# A nanobody against a Rho termination factor N-terminal domain-containing protein

An aspartate sits on one of the target's beta strands, its negative charge flanked by backbone groups that can hydrogen-bond to a partner. Neighbouring strands, loops and a helix complete the site on this bacterial Rho termination factor N-terminal domain-containing protein. All structures and binding effects here come from computation rather than measurement.

Target sequence: MKKLEVFQNGVFSATGLPVYQIGTKNEDGTYDITVYDLMDESQAKAKLQELQPETKVEAKPKAKPKAKPTVKLPSKSDLSGMTKIEIEEEMRFHGLELDRRKSKNDLVKEAVAYLKSM

Starting nanobody: QVQLQESGGGLEQAGDSLRLSCAASGLTSGAYNDGWFRQAPGKEREFVAYISRFVGITYYTNSVKGRFTISRDNAKNTVYLQMNSLKPEDTAVYYCARIPPYRFGTNEKGYDYWGQGTQVTVSS

Modelled complex:
Amino acid sequence: MKKLEVFQNGVFSATGLPVYQIGTKNEDGTYDITVYDLMDESQAKAKLQELQPETKVEAKPKAKPKAKPTVKLPSKSDLSGMTKIEIEEEMRFHGLELDRRKSKNDLVKEAVAYLKSM
Amino acid sequence: QVQLQESGGGLEQAGDSLRLSCAASGLTSGAYNDGWFRQAPGKEREFVAYISRFVGITYYTNSVKGRFTISRDNAKNTVYLQMNSLKPEDTAVYYCARIPPYRFGTNEKGYDYWGQGTQVTVSS
Repeated sequence: MKKLEVFQNGVFSATGLPVYQIGTKNEDGTYDITVYDLMDESQAKAKLQELQPETKVEAKPKAKPKAKPTVKLPSKSDLSGMTKIEIEEEMRFHGLELDRRKSKNDLVKEAVAYLKSM
Repeated sequence: QVQLQESGGGLEQAGDSLRLSCAASGLTSGAYNDGWFRQAPGKEREFVAYISRFVGITYYTNSVKGRFTISRDNAKNTVYLQMNSLKPEDTAVYYCARIPPYRFGTNEKGYDYWGQGTQVTVSS
């Protein structure tokens, strides 16, 4: 099981306050991001505790009836079922140009991160 | 193919300012974030600055904090490094680089695309 960690991902440019995320550390010292939310340190540590080591499925049941689930964005599983060419074309529709020379796994990861940042 | 090209390097005196530019050619609109690195003679390439493309996050190595500013112009697909109060120890080849949005770090191995470098020389 890969260990999740809190790490600092720079500062907010407007305030200079530290920004934290959660992810897994690679051998080269970089992080692969798992939780994209931008958090202060206290929030990140609390979120990390919530995620580890429990196996409970987290329900976010707060049905906000007025929230629009209207953006029809491909899921990770949708993208994983596509060819690299299809992923490239799908993401171009959403404003992202992908480098097809990269592996499909890398393209899917880039696409998911982009879609979450929208 | 994605290609990054730095420009704006040159010879400056201590205390002067200089602005580096990094333009991307070819496939240029990805979600990648931007960084600047530098390599002084006889030294390993070191991290200088980072800017996120979409969320207003920056990060600077301590030795340039307050003197250097990274910025972006999305319309030109260009990243800048404004270098103020230059010191002789800022002398290096400066490289722009791109890192995937799912990754963070200051280690050069995390960066997928690199420019050719531009020389900055600061005399005392």

Residues are numbered sequentially along each chain, without an antibody scheme. The nanobody's CDR2 loop pairs with the target's backbone at Val11 and Ser13. CDR3 does so at Tyr31 and Ile33, either side of that aspartate, Asp32, while CDR1 rests against the helix. Each trial mutates the working design, the best so far, and is compared with it.

## The helix and the Asp28 loop

What happens with arginine in place of the nanobody's Ala31, in CDR1?

Prediction: The mutation should impair binding. Alanine rests against the target's Tyr114, whereas the arginine variant has no reliable pose. A long, charged side chain may be hard to fit here. Alanine stays.

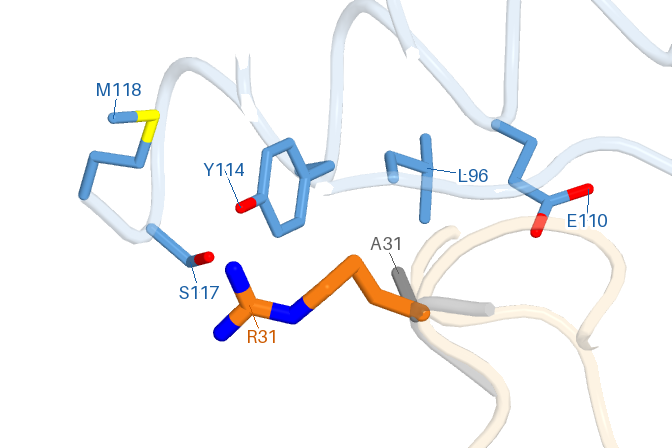
Arginine (orange) in place of Ala31 (gray), overlaid on the earlier pose, with target residues including Glu110 and Tyr114 in blue. Only one of the repeated predictions is pictured each time, with dashes for its possible hydrogen bonds; the discussion ignores those that don't recur across predictions.

How does tyrosine in place of CDR3's Asn107 fare?

Prediction: Binding is predicted to be greatly impaired, so asparagine is kept. It lies against the target's Asp28 and hydrogen-bonds to its backbone. The variant cannot be placed with confidence, perhaps because a bulky ring cannot reproduce that short polar contact.

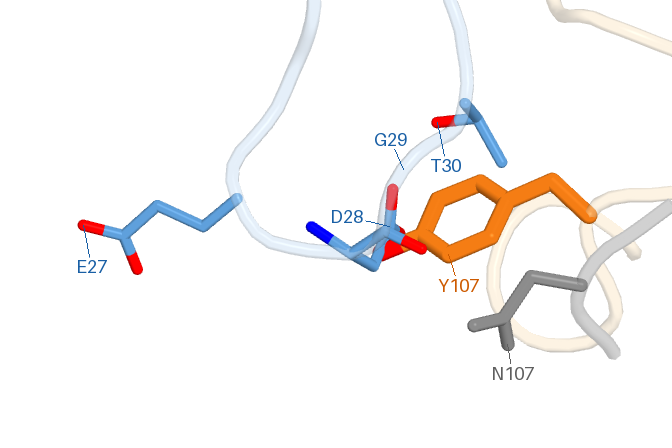
Tyrosine in place of Asn107, overlaid on the earlier pose near target Asp28 and Thr30.

## Along the target's strands

What about leucine in place of Val55 in CDR2, together with serine in place of Gly105 in CDR3?

Prediction: The pair is expected to leave binding essentially unchanged and is not adopted. Leucine meets the target's Leu38 as valine does, and serine sits against target Thr30, which glycine only grazes. The nanobody's Phe104 gains packing on target Tyr31, but its Arg103 loses a salt bridge to Asp32 and its Asn107 stops packing on Asp28. These changes may cancel.

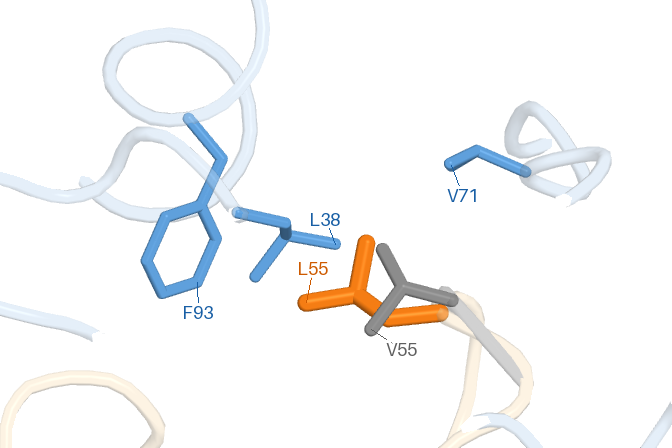
Leucine in place of Val55 near target Leu38, with the old binder overlaid on the new pose.

What follows from tryptophan in place of Tyr102 and asparagine in place of Lys109, both in CDR3?

Prediction: Together they are predicted to impair binding, and neither is kept. Tyr102 bonds backbone to backbone with the target's Ile33 and lies against Lys109 and Glu110 of the target's helix. The nanobody's own Lys109 touches target Asp28. No dependable pose emerges for the variant, and either mutation could be responsible.

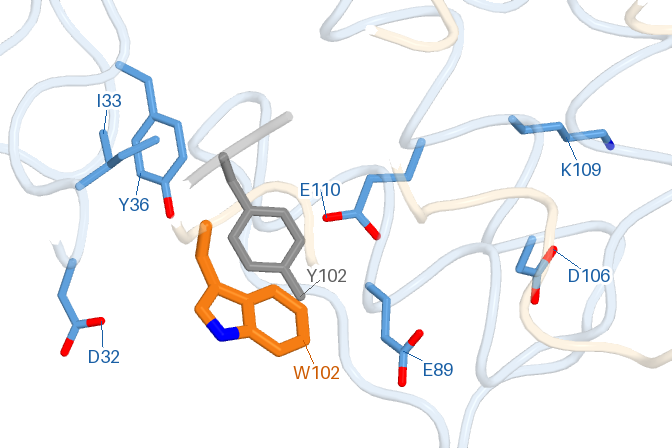
Tryptophan in place of Tyr102, with target Ile33, Lys109 and Glu110.

And threonine in place of CDR2's Tyr59?

Prediction: This mutation is predicted to improve binding and enters the working design. Tyrosine packs against the target's Gly10, while the smaller threonine merely brushes Asn9 and Gly10. The contacts do not explain the gain.

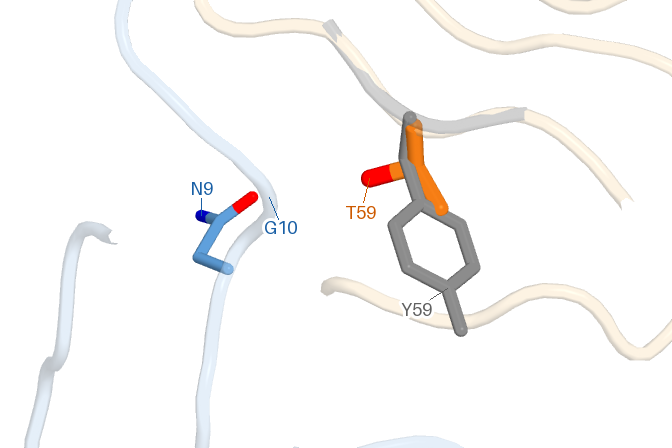
Threonine in place of Tyr59 near target Asn9 and Gly10, with the old binder overlaid on the new pose.

Next door, what does valine in place of Thr58 do?

Prediction: Modelled binding improves, and valine is carried forward. The backbone hydrogen bond to the target's Val11 survives, and the side chain now also packs against target Ser13. Both residues are beta-branched and suit strand pairing, so exchanging a hydroxyl for a methyl plausibly adds contact without disturbing the backbone.

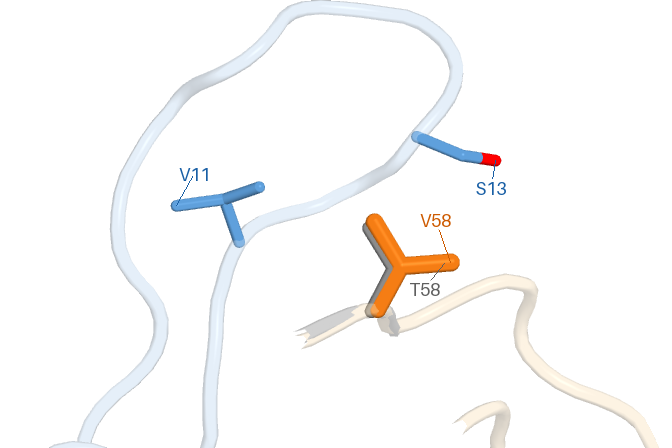
Valine in place of Thr58 near target Val11 and Ser13, with the old binder overlaid on the new pose.

## CDR1 and the acidic residues

How does arginine in place of Ala31 behave in this updated nanobody?

Prediction: It is again expected to impair binding, so alanine remains. Here alanine has no consistent target contact, while arginine reaches the target's Glu90 and forms a salt bridge. The contacts leave the loss unexplained, a reminder that a new charge pair need not help.

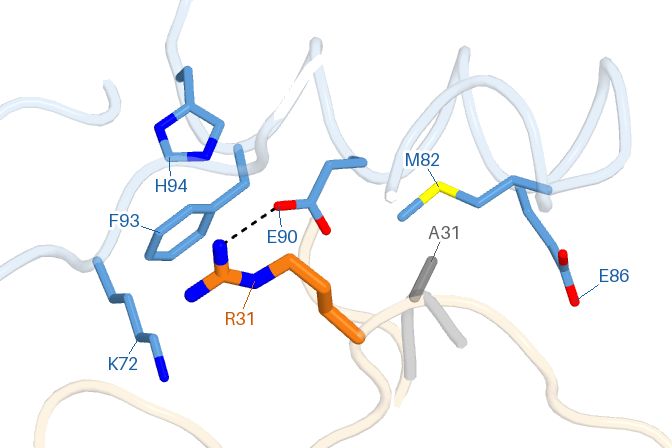
Arginine in place of Ala31, with target Glu86, Glu90 and Phe93.

What is the effect of histidine in place of CDR3's Arg103?

Prediction: The mutation is predicted to impair binding severely and is dropped. Arginine lies along the target's Thr30 and pairs its charge with Asp32, whereas the variant's pose is uncertain. Histidine is shorter and mostly neutral, which probably makes it a poor partner for the aspartate.

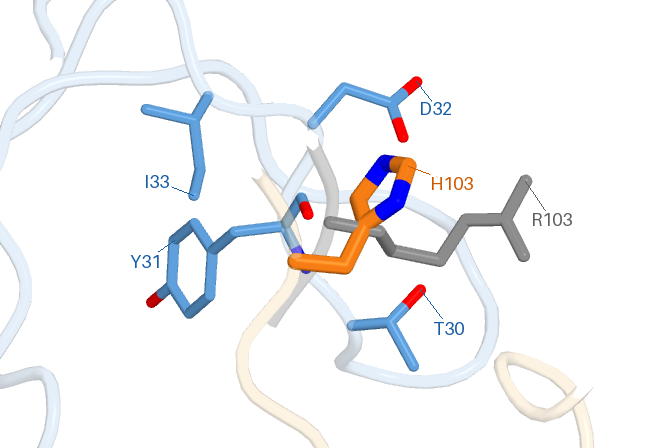
Histidine in place of Arg103, overlaid on the earlier pose near target Thr30 and Asp32.

## Around Leu38 and Asn9

What comes of tryptophan in place of CDR2's Val55?

Prediction: Tryptophan is predicted to improve binding and joins the working design. Valine touches the target's Phe12 and Leu38; tryptophan keeps Leu38 and reaches Ile33 and Tyr36. Both it and the nanobody's Ile57 lose contact with Phe12. The broad ring seems to cover hydrophobic surface that valine, and leucine earlier, do not reach.

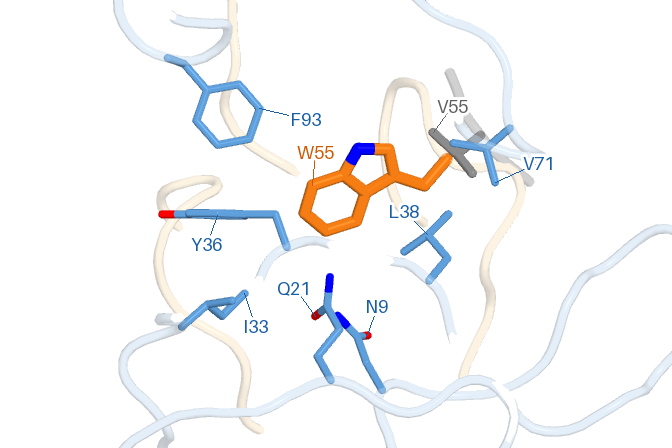
Tryptophan in place of Val55, with target Ile33, Tyr36 and Leu38.

How about glutamine in place of Tyr50 in CDR2, with tyrosine in place of Phe104 in CDR3?

Prediction: The combination should improve binding, and both are carried forward. Position 50 only skims the target's Asn9, before and after. Tyr104 keeps phenylalanine's packing on target Phe7 and Asn9 and its backbone bond to Tyr31. These unchanged contacts offer no explanation, and neither mutation can be credited alone.

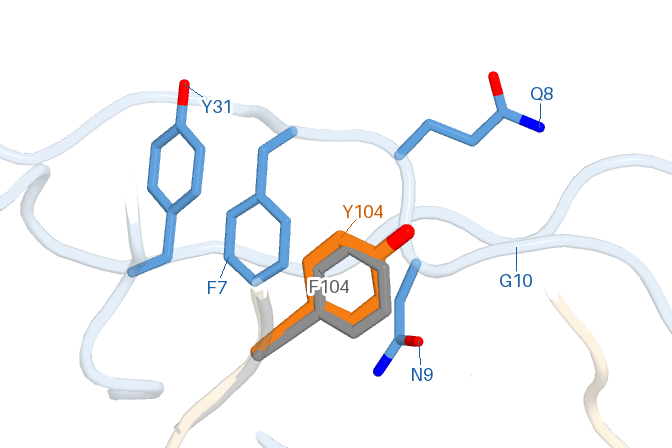
Tyrosine in place of Phe104 near target Phe7, Asn9 and Tyr31, with the old binder overlaid on the new pose.

## CDR3 and the Asp32 strand

What does valine in place of the nanobody's Arg103 bring?

Prediction: It is expected to impair binding greatly, so arginine stays. Valine still touches the target's Thr30, but the salt bridge to Asp32 disappears and the nanobody shifts. Packing alone apparently cannot replace arginine's reach and charge.

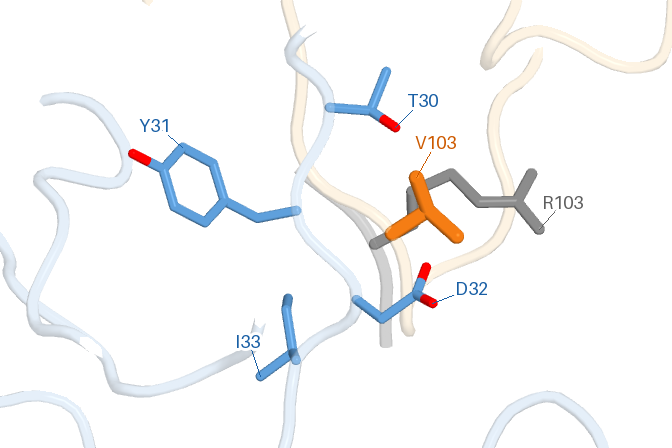
Valine in place of Arg103, with target Thr30 and Asp32.

And lysine in place of the nanobody's Tyr104?

Prediction: Computed binding is sharply impaired, and tyrosine is retained. Its ring sits against the target's Phe7 and Asn9 while its backbone bonds to Tyr31. Lysine yields no trustworthy pose. Since phenylalanine makes the same contacts as tyrosine, the flat aromatic surface is probably what is missed.

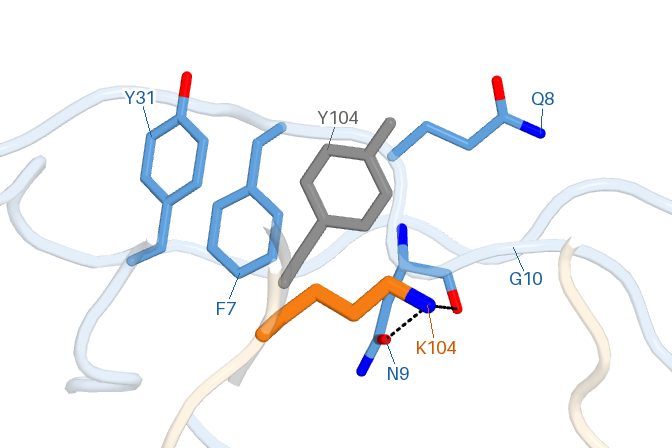
Lysine in place of Tyr104, with target Phe7, Asn9 and Tyr31.

What happens with arginine in place of the nanobody's Gly105?

Prediction: This mutation is predicted to impair binding heavily and is set aside. Where glycine hardly touches the target's Thr30, arginine packs against it, bonds to Tyr31's backbone and forms a salt bridge with Asp32. The pose moves, however, and the nanobody's Arg103 loses both Thr30 and Asp32. Its Asn107 trades the backbone bond to target Asp28 for another hydrogen bond to that residue, while its Tyr102 and Tyr104 gain packing on target Tyr36 and Tyr31, respectively. The new arginine appears to displace the existing one and rearrange the interface.

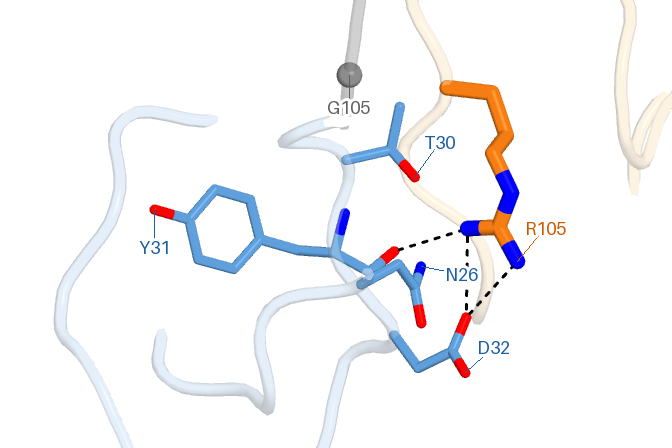
Arginine in place of Gly105, with target Thr30, Tyr31 and Asp32.

How do tryptophan in place of Ala31 in CDR1 and aspartate in place of Tyr102 in CDR3 fare together?

Prediction: They are expected to impair binding, and neither is adopted. The nanobody shifts, and position 31 leaves the target's Tyr114 for Phe93 and His94, hydrogen-bonding to the latter. Asp102 keeps the backbone bond to target Ile33 but exchanges the helix's Lys109 and Glu110 for Tyr36. The nanobody's Arg103 also loses its salt bridge. An added negative charge near target Asp32 and Glu110 could be unfavorable, though the two mutations cannot be separated.

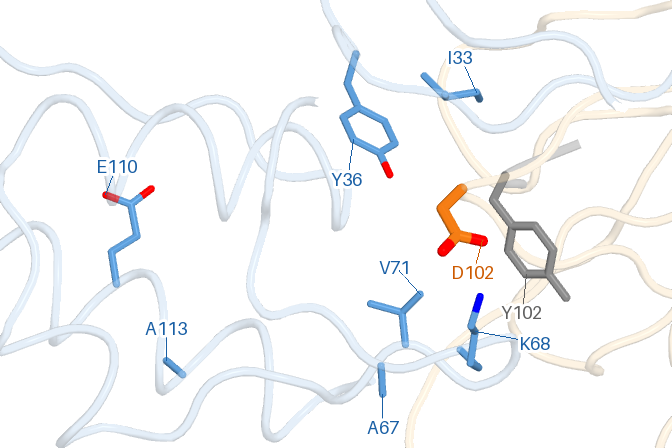
Aspartate in place of Tyr102, with target Ile33, Tyr36 and Glu110.

What about tyrosine in place of the nanobody's Arg103?

Prediction: Binding is predicted to be greatly impaired, leaving the working design as it is. Arginine's contacts with the target's Thr30 and Asp32 give way to an unresolved pose. Like histidine and valine, tyrosine lacks a long, positively charged side chain, the likely common cause.

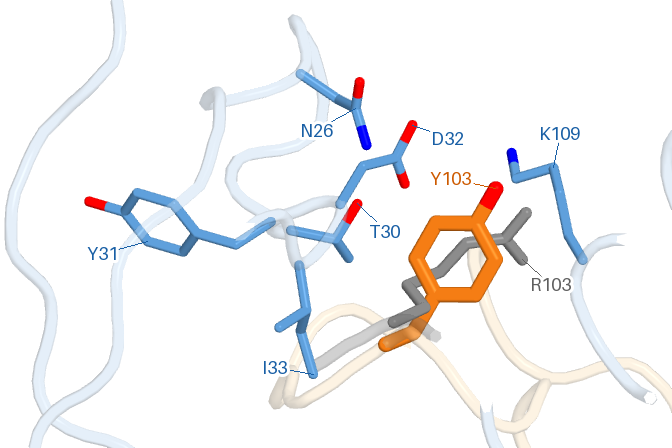
Tyrosine in place of Arg103, overlaid on the earlier pose near target Thr30 and Asp32.

## The whole interface

The best design overall carries Gln50, Trp55, Val58, Thr59 and Tyr104. It is predicted to bind far better than the starting nanobody, with a confidently modelled interface.

Final nanobody: QVQLQESGGGLEQAGDSLRLSCAASGLTSGAYNDGWFRQAPGKEREFVAQISRFWGIVTYTNSVKGRFTISRDNAKNTVYLQMNSLKPEDTAVYYCARIPPYRYGTNEKGYDYWGQGTQVTVSS

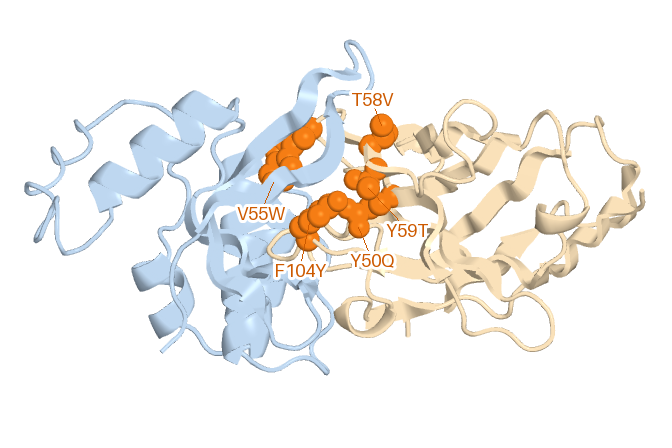
The final complex, with the target pale blue, the binder pale orange and side chains that differ from the start as orange spheres.

The predictions favor a binder that pairs with the target's backbone in two places. In CDR2, Gly56 and Val58 bond to target Ser13 and Val11, with Ile57 packing between them. A large aromatic suits position 55, where tryptophan covers target Tyr36, Leu38 and Ser117 in the final model. Threonine is preferred to tyrosine at 59.

In CDR3, the predictions favor arginine at 103 facing target Asp32, flanked by aromatics at 102 and 104 whose backbones bond to target Ile33 and Tyr31. Tyrosine at 102 is supported only by paired mutations. Asparagine at 107 suits the target's Asp28 loop, and small residues suit 31 and 105. The changes to avoid are replacing Arg103, putting lysine at 104 or tyrosine at 107, and adding arginine at 31 or 105, even when it offers a new salt bridge.